A binder for the ArsR regulatory protein from candidate-phylum bacteria faces a mixed chemical problem: helices that set acidic and basic side chains among hydrophobic ones, beside a polar tail whose backbone needs hydrogen-bond partners. The starting design was a 125-residue nanobody. All structures and outcomes here were computed, and none was measured in a laboratory.

Target sequence: MKKDYELLNKLKALSDGTRLEIVALLIEKKMCVCELSKILNMSQPRVSRHLKILTDSGILDYEKTAQKVFYSVKRKDPLNEKFFKIIKGERREKRKNKNSICLC

Starting nanobody: QVQLVESGGGSVQAGGSLRLSCVASGDTSNTKIMGWFRQAPGKEREGVAALITGNGRAYYADSVKGRFTVSLDNAKNTVYLQMNSLKPEDTALYYCAAILFLFGLSLHYDDADYWGQGTQVTVSA

Here is the predicted structure of the unmutated complex.
Amino acid sequence: MKKDYELLNKLKALSDGTRLEIVALLIEKKMCVCELSKILNMSQPRVSRHLKILTDSGILDYEKTAQKVFYSVKRKDPLNEKFFKIIKGERREKRKNKNSICLC
Amino acid sequence: QVQLVESGGGSVQAGGSLRLSCVASGDTSNTKIMGWFRQAPGKEREGVAALITGNGRAYYADSVKGRFTVSLDNAKNTVYLQMNSLKPEDTALYYCAAILFLFGLSLHYDDADYWGQGTQVTVSA
């Protein structure tokens, strides 16, 4: 009997308000724990715990550069891309940057 | 529920200053960002300044950077917008907003969960 544990694991990883926020931020650019901690106003250990859950589910990737670890959304995954479209939203994709404030 | 009340608007000549206040009341514990937005007649509402409530980090639209300062007084649950070197182009109805969730690095008026009723700022040449 065939089961889709990949979908279930990704849905569980995304069933948290903070993890949805992290994914929404990382869709736009890769970030380290320190950057996410500042934007989310959350301790680095708490952010790291959320990042581990997202990475273990295959939603995020990371890379080491010197002594920093940068996280990004894992592209070229058909299921992830469907989730990223939902999270990003069509309206946000069409919004003009001049009417927005960048948290960069 | 969060209630927001703006004050401090008025008329001023170009080059002048004004300080807007936004008093937040109710259940503010889940508010991640307090922001200032503005809307001129015939234009879409646009972001002006935003502040992360927990650490006080501030962000600004390019058009106001260096002239406006957003700040928070936690004891009074009050967010301020200090507006210096005002230009006629700053004429607008200014709104305070509360944002509970971050859906990216770009804060747009669609992201706000609560709004004040606005305070008018008029800058004459």
């Amino acid at each position: 009997m065939k089961k889709d544990y990949e979908l279930l694991n990704k849905l569980k990883a995304l069933s948290d308000g903070t993890r949805l926020e992290i994914v929404a931020l990382l869709i736009e650019k890769k970030m380290c724990v320190c950057e996410l901690s500042k934007i989310l106003n959350m301790s680095q250990p708490r952010v790291s715990r959320h990042l581990k859950i997202l990475t273990d589910s295959g939603i995020l990737d990371y890379e080491k550069t010197a002594q920093k670890v940068f996280y990004s959304v894992k592209r070229k995954d058909p299921l992830n891309e469907k989730f990223f479209k939902i999270i990003k939203g069509e309206r946000r994709e069409k919004r003009k940057n001049k009417n927005s404030i960048c948290l960069c | 529920q969060v209630q927001l009340v703006e004050s401090g608007g008025g008329s001023v000549q170009a080059g002048g200053s004004l300080r807007l206040s936004c008093v937040a009341s109710g259940d503010t514990s889940n508010t991640k960002i307090m922001g200032w937005f503005r809307q001129a007649p015939g234009k879409e509402r646009e972001g002006v300044a935003a502040l992360i409530t927990g650490n006080g980090r501030a962000y600004y639209a390019d058009s106001v950077k260096g002239r406006f300062t957003v700040s928070l007084d936690n004891a009074k649950n009050t967010v301020y917008l200090q507006m210096n070197s005002l230009k006629p182009e700053d004429t607008a109805l200014y709104y305070c907003a509360a944002i509970l969730f971050l859906f990216g690095l770009s804060l747009h008026y669609d992201d706000a969960d609560y709004w004040g009723q606005g305070t008018q700022v008029t800058v004459s040449a």

Numbering is sequential along each chain, not by an antibody scheme. Substituted residues always belong to the binder, and the residues they contact to the target. Each variant was made from the running best and compared with it.

The first variant combined Y59F, F103L and D111E. Tyr59 lay against the target's Leu103, Phe103 against Arg92, and Asp111 paired with Arg92 and Arg95. Predicted affinity held about steady, and the starting design was retained. Phe59 added contact with Cys104 and the new leucine still met Arg92, while Glu111 paired only with Arg95, so small gains and losses may have cancelled.

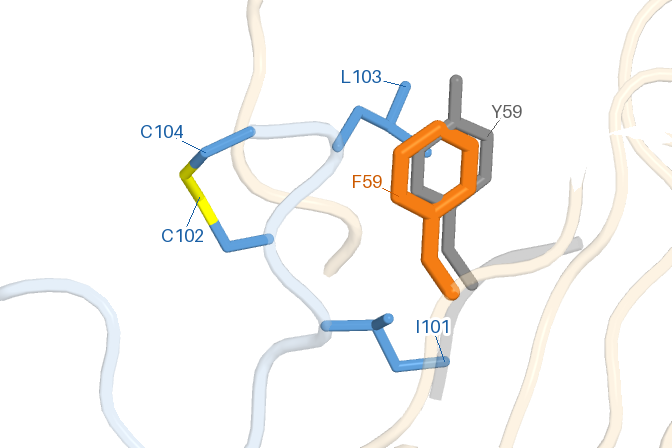
Y59F beside target Leu103 and Cys104, with the old side chain gray, the new one orange and target residues blue. Dashes in these pictures mark polar contacts in a single prediction; a bond that most other predictions lack is treated as absent in the text.

I33L, G54D and L102D altered Ile33 and Gly54, which grazed the target's Leu103 and Asn41 respectively, and Leu102, which packed against Glu21 and hydrogen-bonded to it through the backbone. The prediction: a far worse binder. No reliable pose emerged, though Asp102 might repel Glu21.

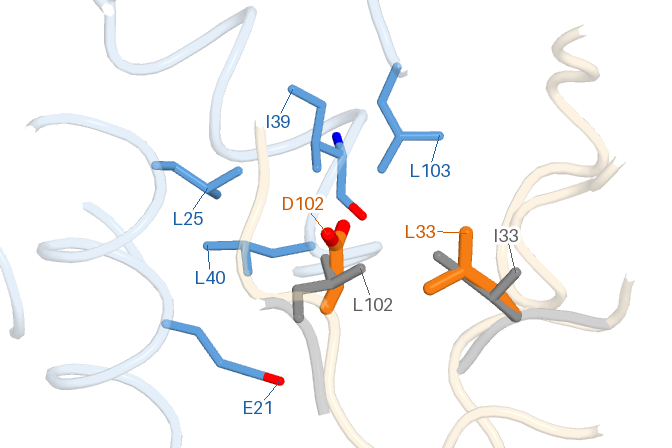
L102D and I33L near target Glu21, Ile39 and Leu103, overlaid on the earlier pose.

In variant K32H, G104Y, D110I, the outgoing Lys32 and Asp110 had formed salt bridges with Glu21 and Arg91, while Gly104 had skimmed Leu25 and Glu28. Computed affinity decreased sharply. The binder could not be placed with confidence; lost charge pairs and added bulk are both plausible causes.

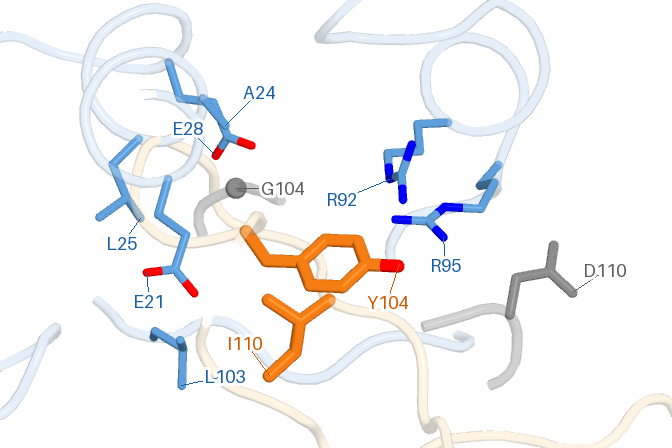
D110I and G104Y near target Leu25, Glu28 and Arg95, overlaid on the earlier pose.

R57W, F101R and L102I replaced CDR2's Arg57, which sat against the like-charged Lys38, and CDR3's Phe101 and Leu102, both against Glu21. The set was predicted to be beneficial and became the running best. Trp57 kept the Lys38 contact, Arg101 formed a salt bridge with Glu21 and a hydrogen bond to the Gly17 backbone, and Ile102 reached Ile39. Better charge matching probably helped, although the binder's Asp110 lost its salt bridge.

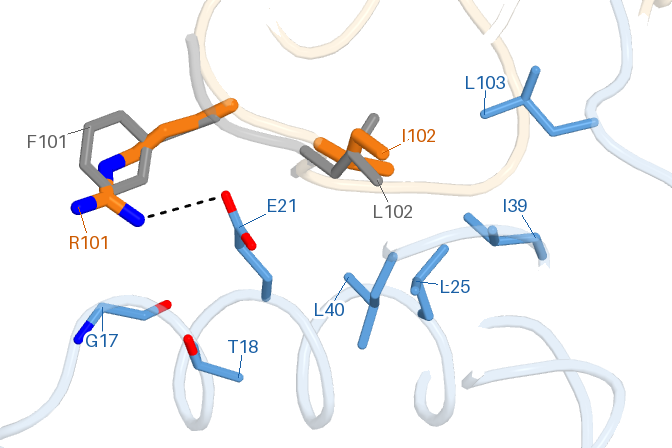
L102I and F101R with target Gly17, Glu21 and Ile39.

Next, K32R, N55L and L107I were examined. Lys32 paired with Glu21, Asn55 bonded to the Lys38 backbone and touched Asn41, and Leu107 made a backbone bond with Ile101 while resting on the target's Leu103. Modelled binding was enhanced, and the set was carried forward. Arg32 kept the salt bridge and added hydrogen bonds to Thr18 and the Leu40 backbone, Ile107 preserved its predecessor's contacts, and Leu55 lost most of its own. Arginine's extra hydrogen-bond donors are a plausible, though untested, explanation.

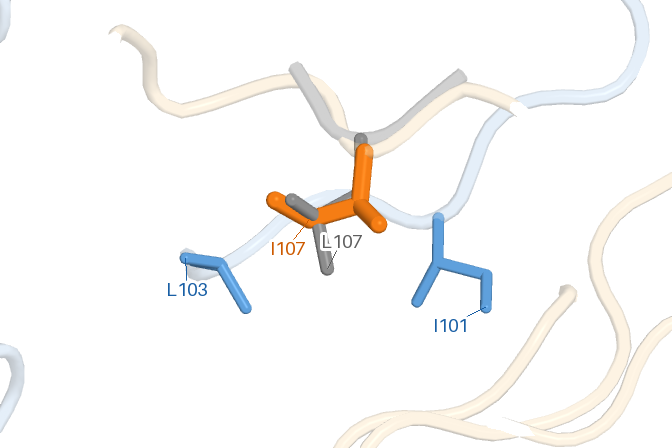
L107I against target Ile101 and Leu103.

A50Y, Y59K and D110N concerned Ala50 and Tyr59, which packed against the tail's Ile101 and Leu103, and Asp110, again paired with Arg91. Predicted binding went down steeply. Tyr50 and Lys59 kept those partners, but Asn110 hardly reached Arg91. The lost salt bridge, or a charge placed beside leucine, may have been costly.

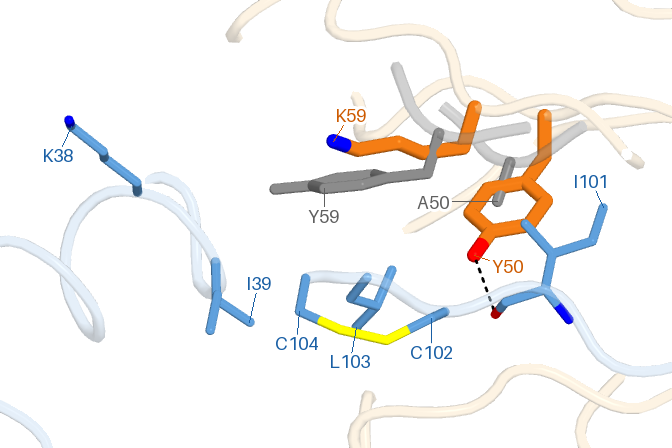
Y59K and A50Y near target Ile101 and Leu103.

The binder was then modified through Y59D, I102P and F103Y. Tyr59 met the target's Leu103, Ile102 bonded to Glu21 and touched Ile39 and Leu103, and Phe103 now covered Leu20, Glu21 and Ala24. Expected affinity fell greatly. Asp59 and Tyr103 retained their partners, whereas Pro102 lost nearly all contact. Proline has no backbone NH, which probably explains the missing bond to Glu21.

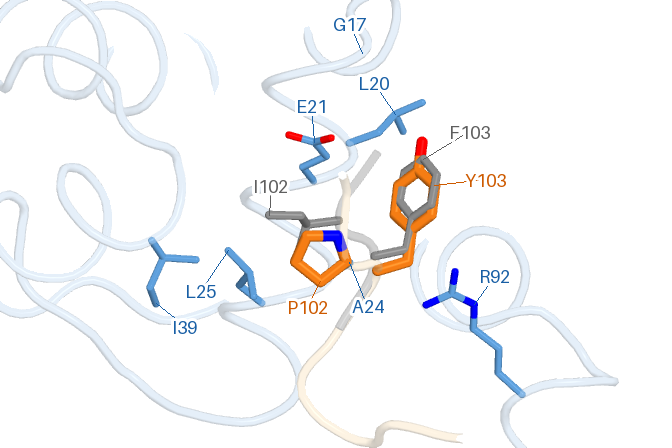
F103Y and I102P near target Leu20, Glu21, Ala24 and Ile39.

T53R, R101Y and D111P changed Thr53, whose backbone bonded to Asn41, along with Arg101, paired with Glu21, and Asp111, paired with Arg92 and Arg95. The computed result: a much poorer binder. It had no dependable pose, perhaps because oppositely charged anchors were removed together.

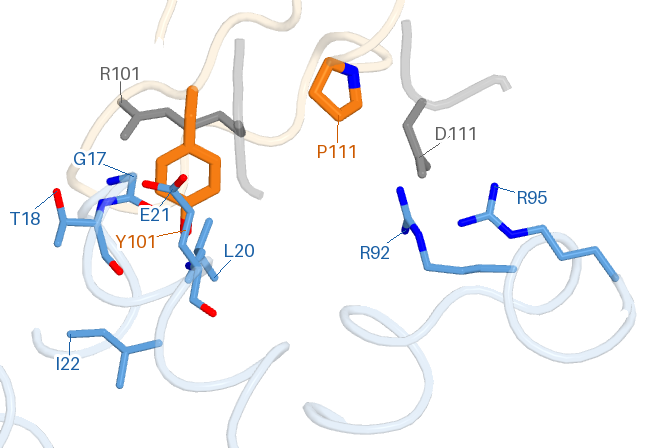
R101Y and D111P near target Glu21, Arg92 and Arg95, overlaid on the earlier pose.

Variant Y59R, F103L, L105V replaced Tyr59 on the target's Leu103, Phe103 on the Leu20 to Ala24 patch, and Leu105, which spanned Leu25, Glu28, Lys29, Met31 and Leu103. Predicted affinity decreased heavily. Arg59 bonded to the tail's backbone, but the binder's Leu103 only brushed its patch, and Val105 shifted to Ile27, Glu28 and Lys88. Since F103L had been tolerated in an earlier setting, the shortened side chain at 105 is a reasonable suspect.

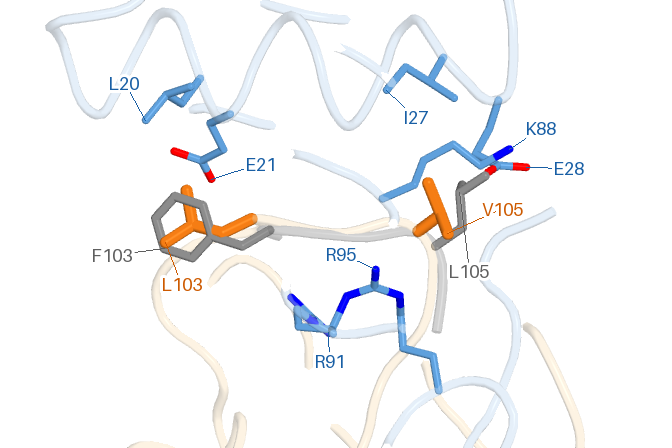
L105V and F103L near target Leu20, Glu28 and Lys88, with the old binder overlaid on the new pose.

I52V, G104F and S106P altered Ile52 and Gly104, in light contact near Ile39 and Glu28 respectively, and Ser106, hydrogen-bonded to Arg95, Asn97 and Ser100. The set was predicted to be strongly detrimental. Its pose was uncertain, but proline could not supply serine's hydroxyl.

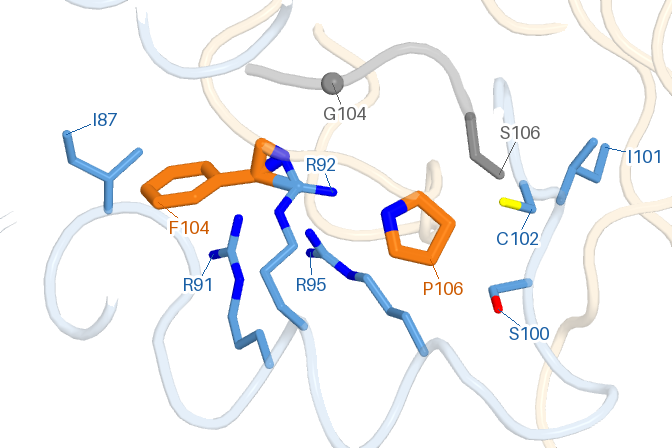
S106P and G104F near target Arg92, Arg95 and Ser100.

Here I33N, Y59L and G104M were examined. Ile33 and Tyr59 both packed against the target's Leu103, which Gly104 just touched. Modelled binding was greatly diminished. No credible pose resulted, possibly because the packing around that leucine was disturbed from several sides.

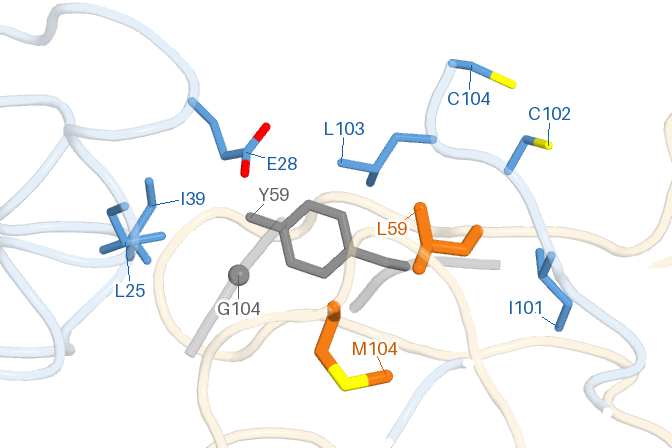
Y59L and G104M near target Leu25, Glu28 and Leu103.

W57A, I102F and G104F concerned Trp57 on Lys38, Ile102 at Glu21, Ile39 and Leu103, and Gly104 beside Glu28. Computed binding went far down. Ala57 made no lasting contact, Phe102 gained Leu25 but lost the Glu21 bond, and Phe104 met Arg92. The new rings may have displaced CDR3.

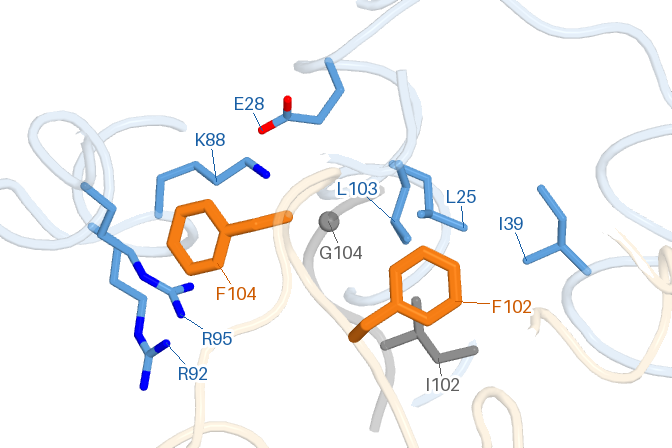
I102F and G104F near target Leu25, Ile39 and Arg92.

Through G56A, Y59F and S106P, the binder was modified at Gly56, just touching Asn41, Tyr59, on the target's Leu103, and Ser106, bonded to the tail. Its predicted affinity fell markedly. No trustworthy pose was found. Y59F had appeared in a neutral variant, so suspicion falls more on Pro106 or Ala56.

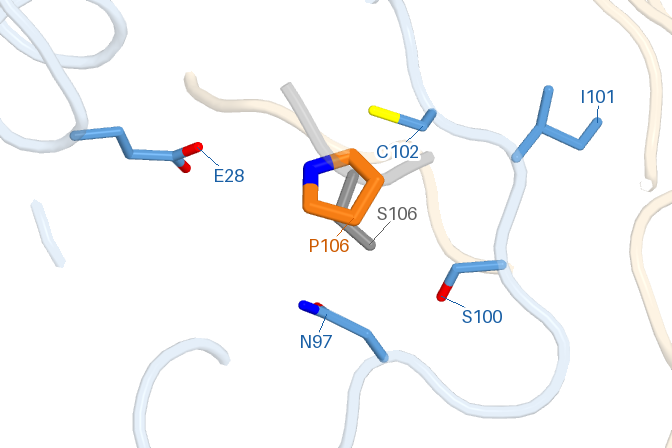
S106P near target Asn97 and Ser100, overlaid on the earlier pose.

L55N and G104S replaced residues that made only glancing contact, Leu55 with Asn41 and Gly104 with Leu25, Glu28 and Leu103. The prediction: a better binder, which became the running best. The restored Asn55 regained the Lys38 backbone bond and Asn41 contact, and Ser104 hydrogen-bonded to Glu28. Small polar groups apparently suited both sites, though their contributions could not be separated.

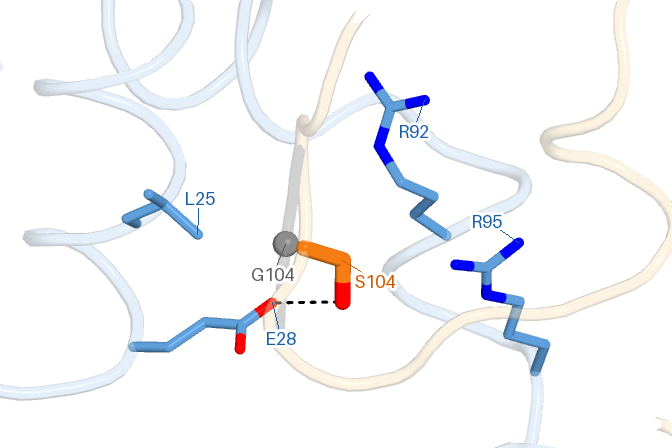
G104S beside target Leu25 and Glu28.

Variant R32N, G54R, Y59L altered Arg32, which engaged Glu21 and the Leu40 backbone, Gly54 near Asn41, and Tyr59 on the target's Leu103. Expected affinity decreased substantially. Arg54 packed against Asn41 and Leu59 kept its partner, but Asn32 scarcely reached Glu21, suggesting that length and charge mattered there.

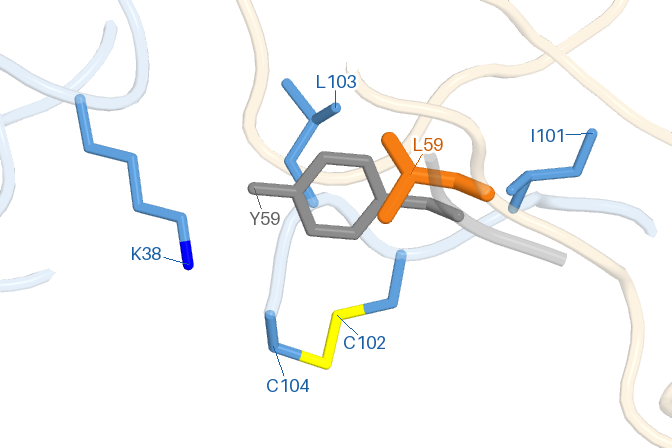
Y59L near target Ile101 and Leu103.

Y59T, S104V and S106Y replaced Tyr59 on the target's Leu103 and the serines bonded to Glu28 and the tail. The set was predicted to be highly detrimental. Thr59 bonded to the Cys102 backbone, Val104 lost the Glu28 bond, and Tyr106 exchanged serine's bonds for a backbone bond to Glu28 and packing on Arg95, Lys96 and Cys102. The new contacts seemingly did not compensate for the serines' hydrogen bonds.

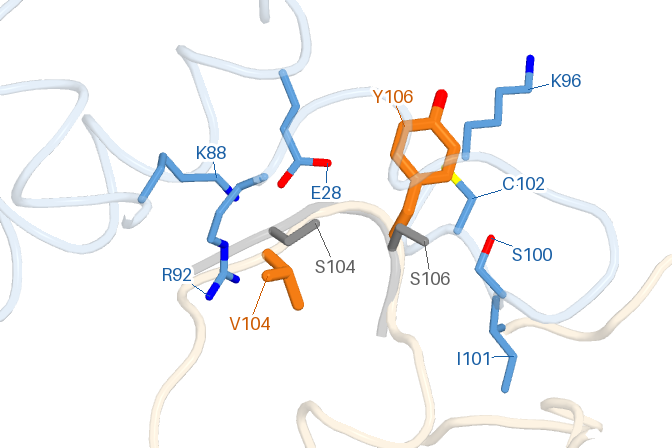
S106Y and S104V near target Glu28, Lys96, Ser100 and Cys102.

R32S, I102V and D110Y were then examined. Arg32 held Glu21 and Leu40, Ile102 met Glu21, Ile39 and Leu103, and Asp110 rested against Arg91. Modelled binding was diminished. Ser32 had no stable partner, Val102 kept only its backbone bond, and Tyr110 grazed Arg91 and Arg95. The shorter side chains at 32 and 102 probably fell short of their partners.

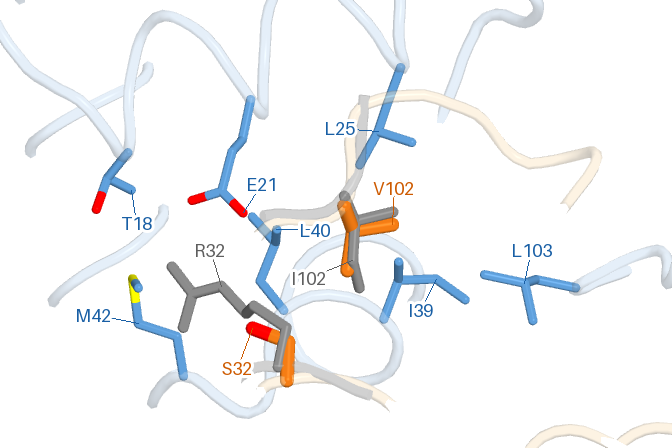
I102V and R32S near target Glu21, Ile39, Leu40 and Leu103.

The overall best design carried K32R, R57W, F101R, L102I, G104S and L107I. It was predicted to bind far better than the start, with a confidently modelled interface.

Final nanobody: QVQLVESGGGSVQAGGSLRLSCVASGDTSNTRIMGWFRQAPGKEREGVAALITGNGWAYYADSVKGRFTVSLDNAKNTVYLQMNSLKPEDTALYYCAAILRIFSLSIHYDDADYWGQGTQVTVSA

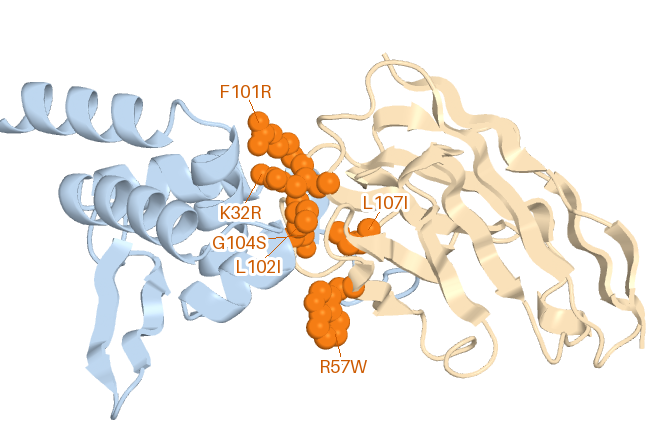
The final complex, with the target pale blue, the binder pale orange and side chains that differ from the start as orange spheres.

Because substitutions came in groups, the preferences at individual positions are inferences. The predictions favor arginines at binder positions 32 and 101 facing the target's Glu21, acidic residues at 110 and 111 near Arg91 and Arg95, and tryptophan at 57 against Lys38. They favor hydrophobic packing by the binder's Ile33, Tyr59, Ile102 and Ile107 around the target's Leu103, with Phe103 and Leu105 covering the helix from Leu20 to Glu28. Small polar side chains suit positions 55, 104 and 106, bonding to the Lys38 backbone, Glu28 and the tail respectively. They disfavor proline at 102, 106 or 111, bulk at 104, shortened side chains at 32, 102 or 105, and additional negative charge beside Glu21.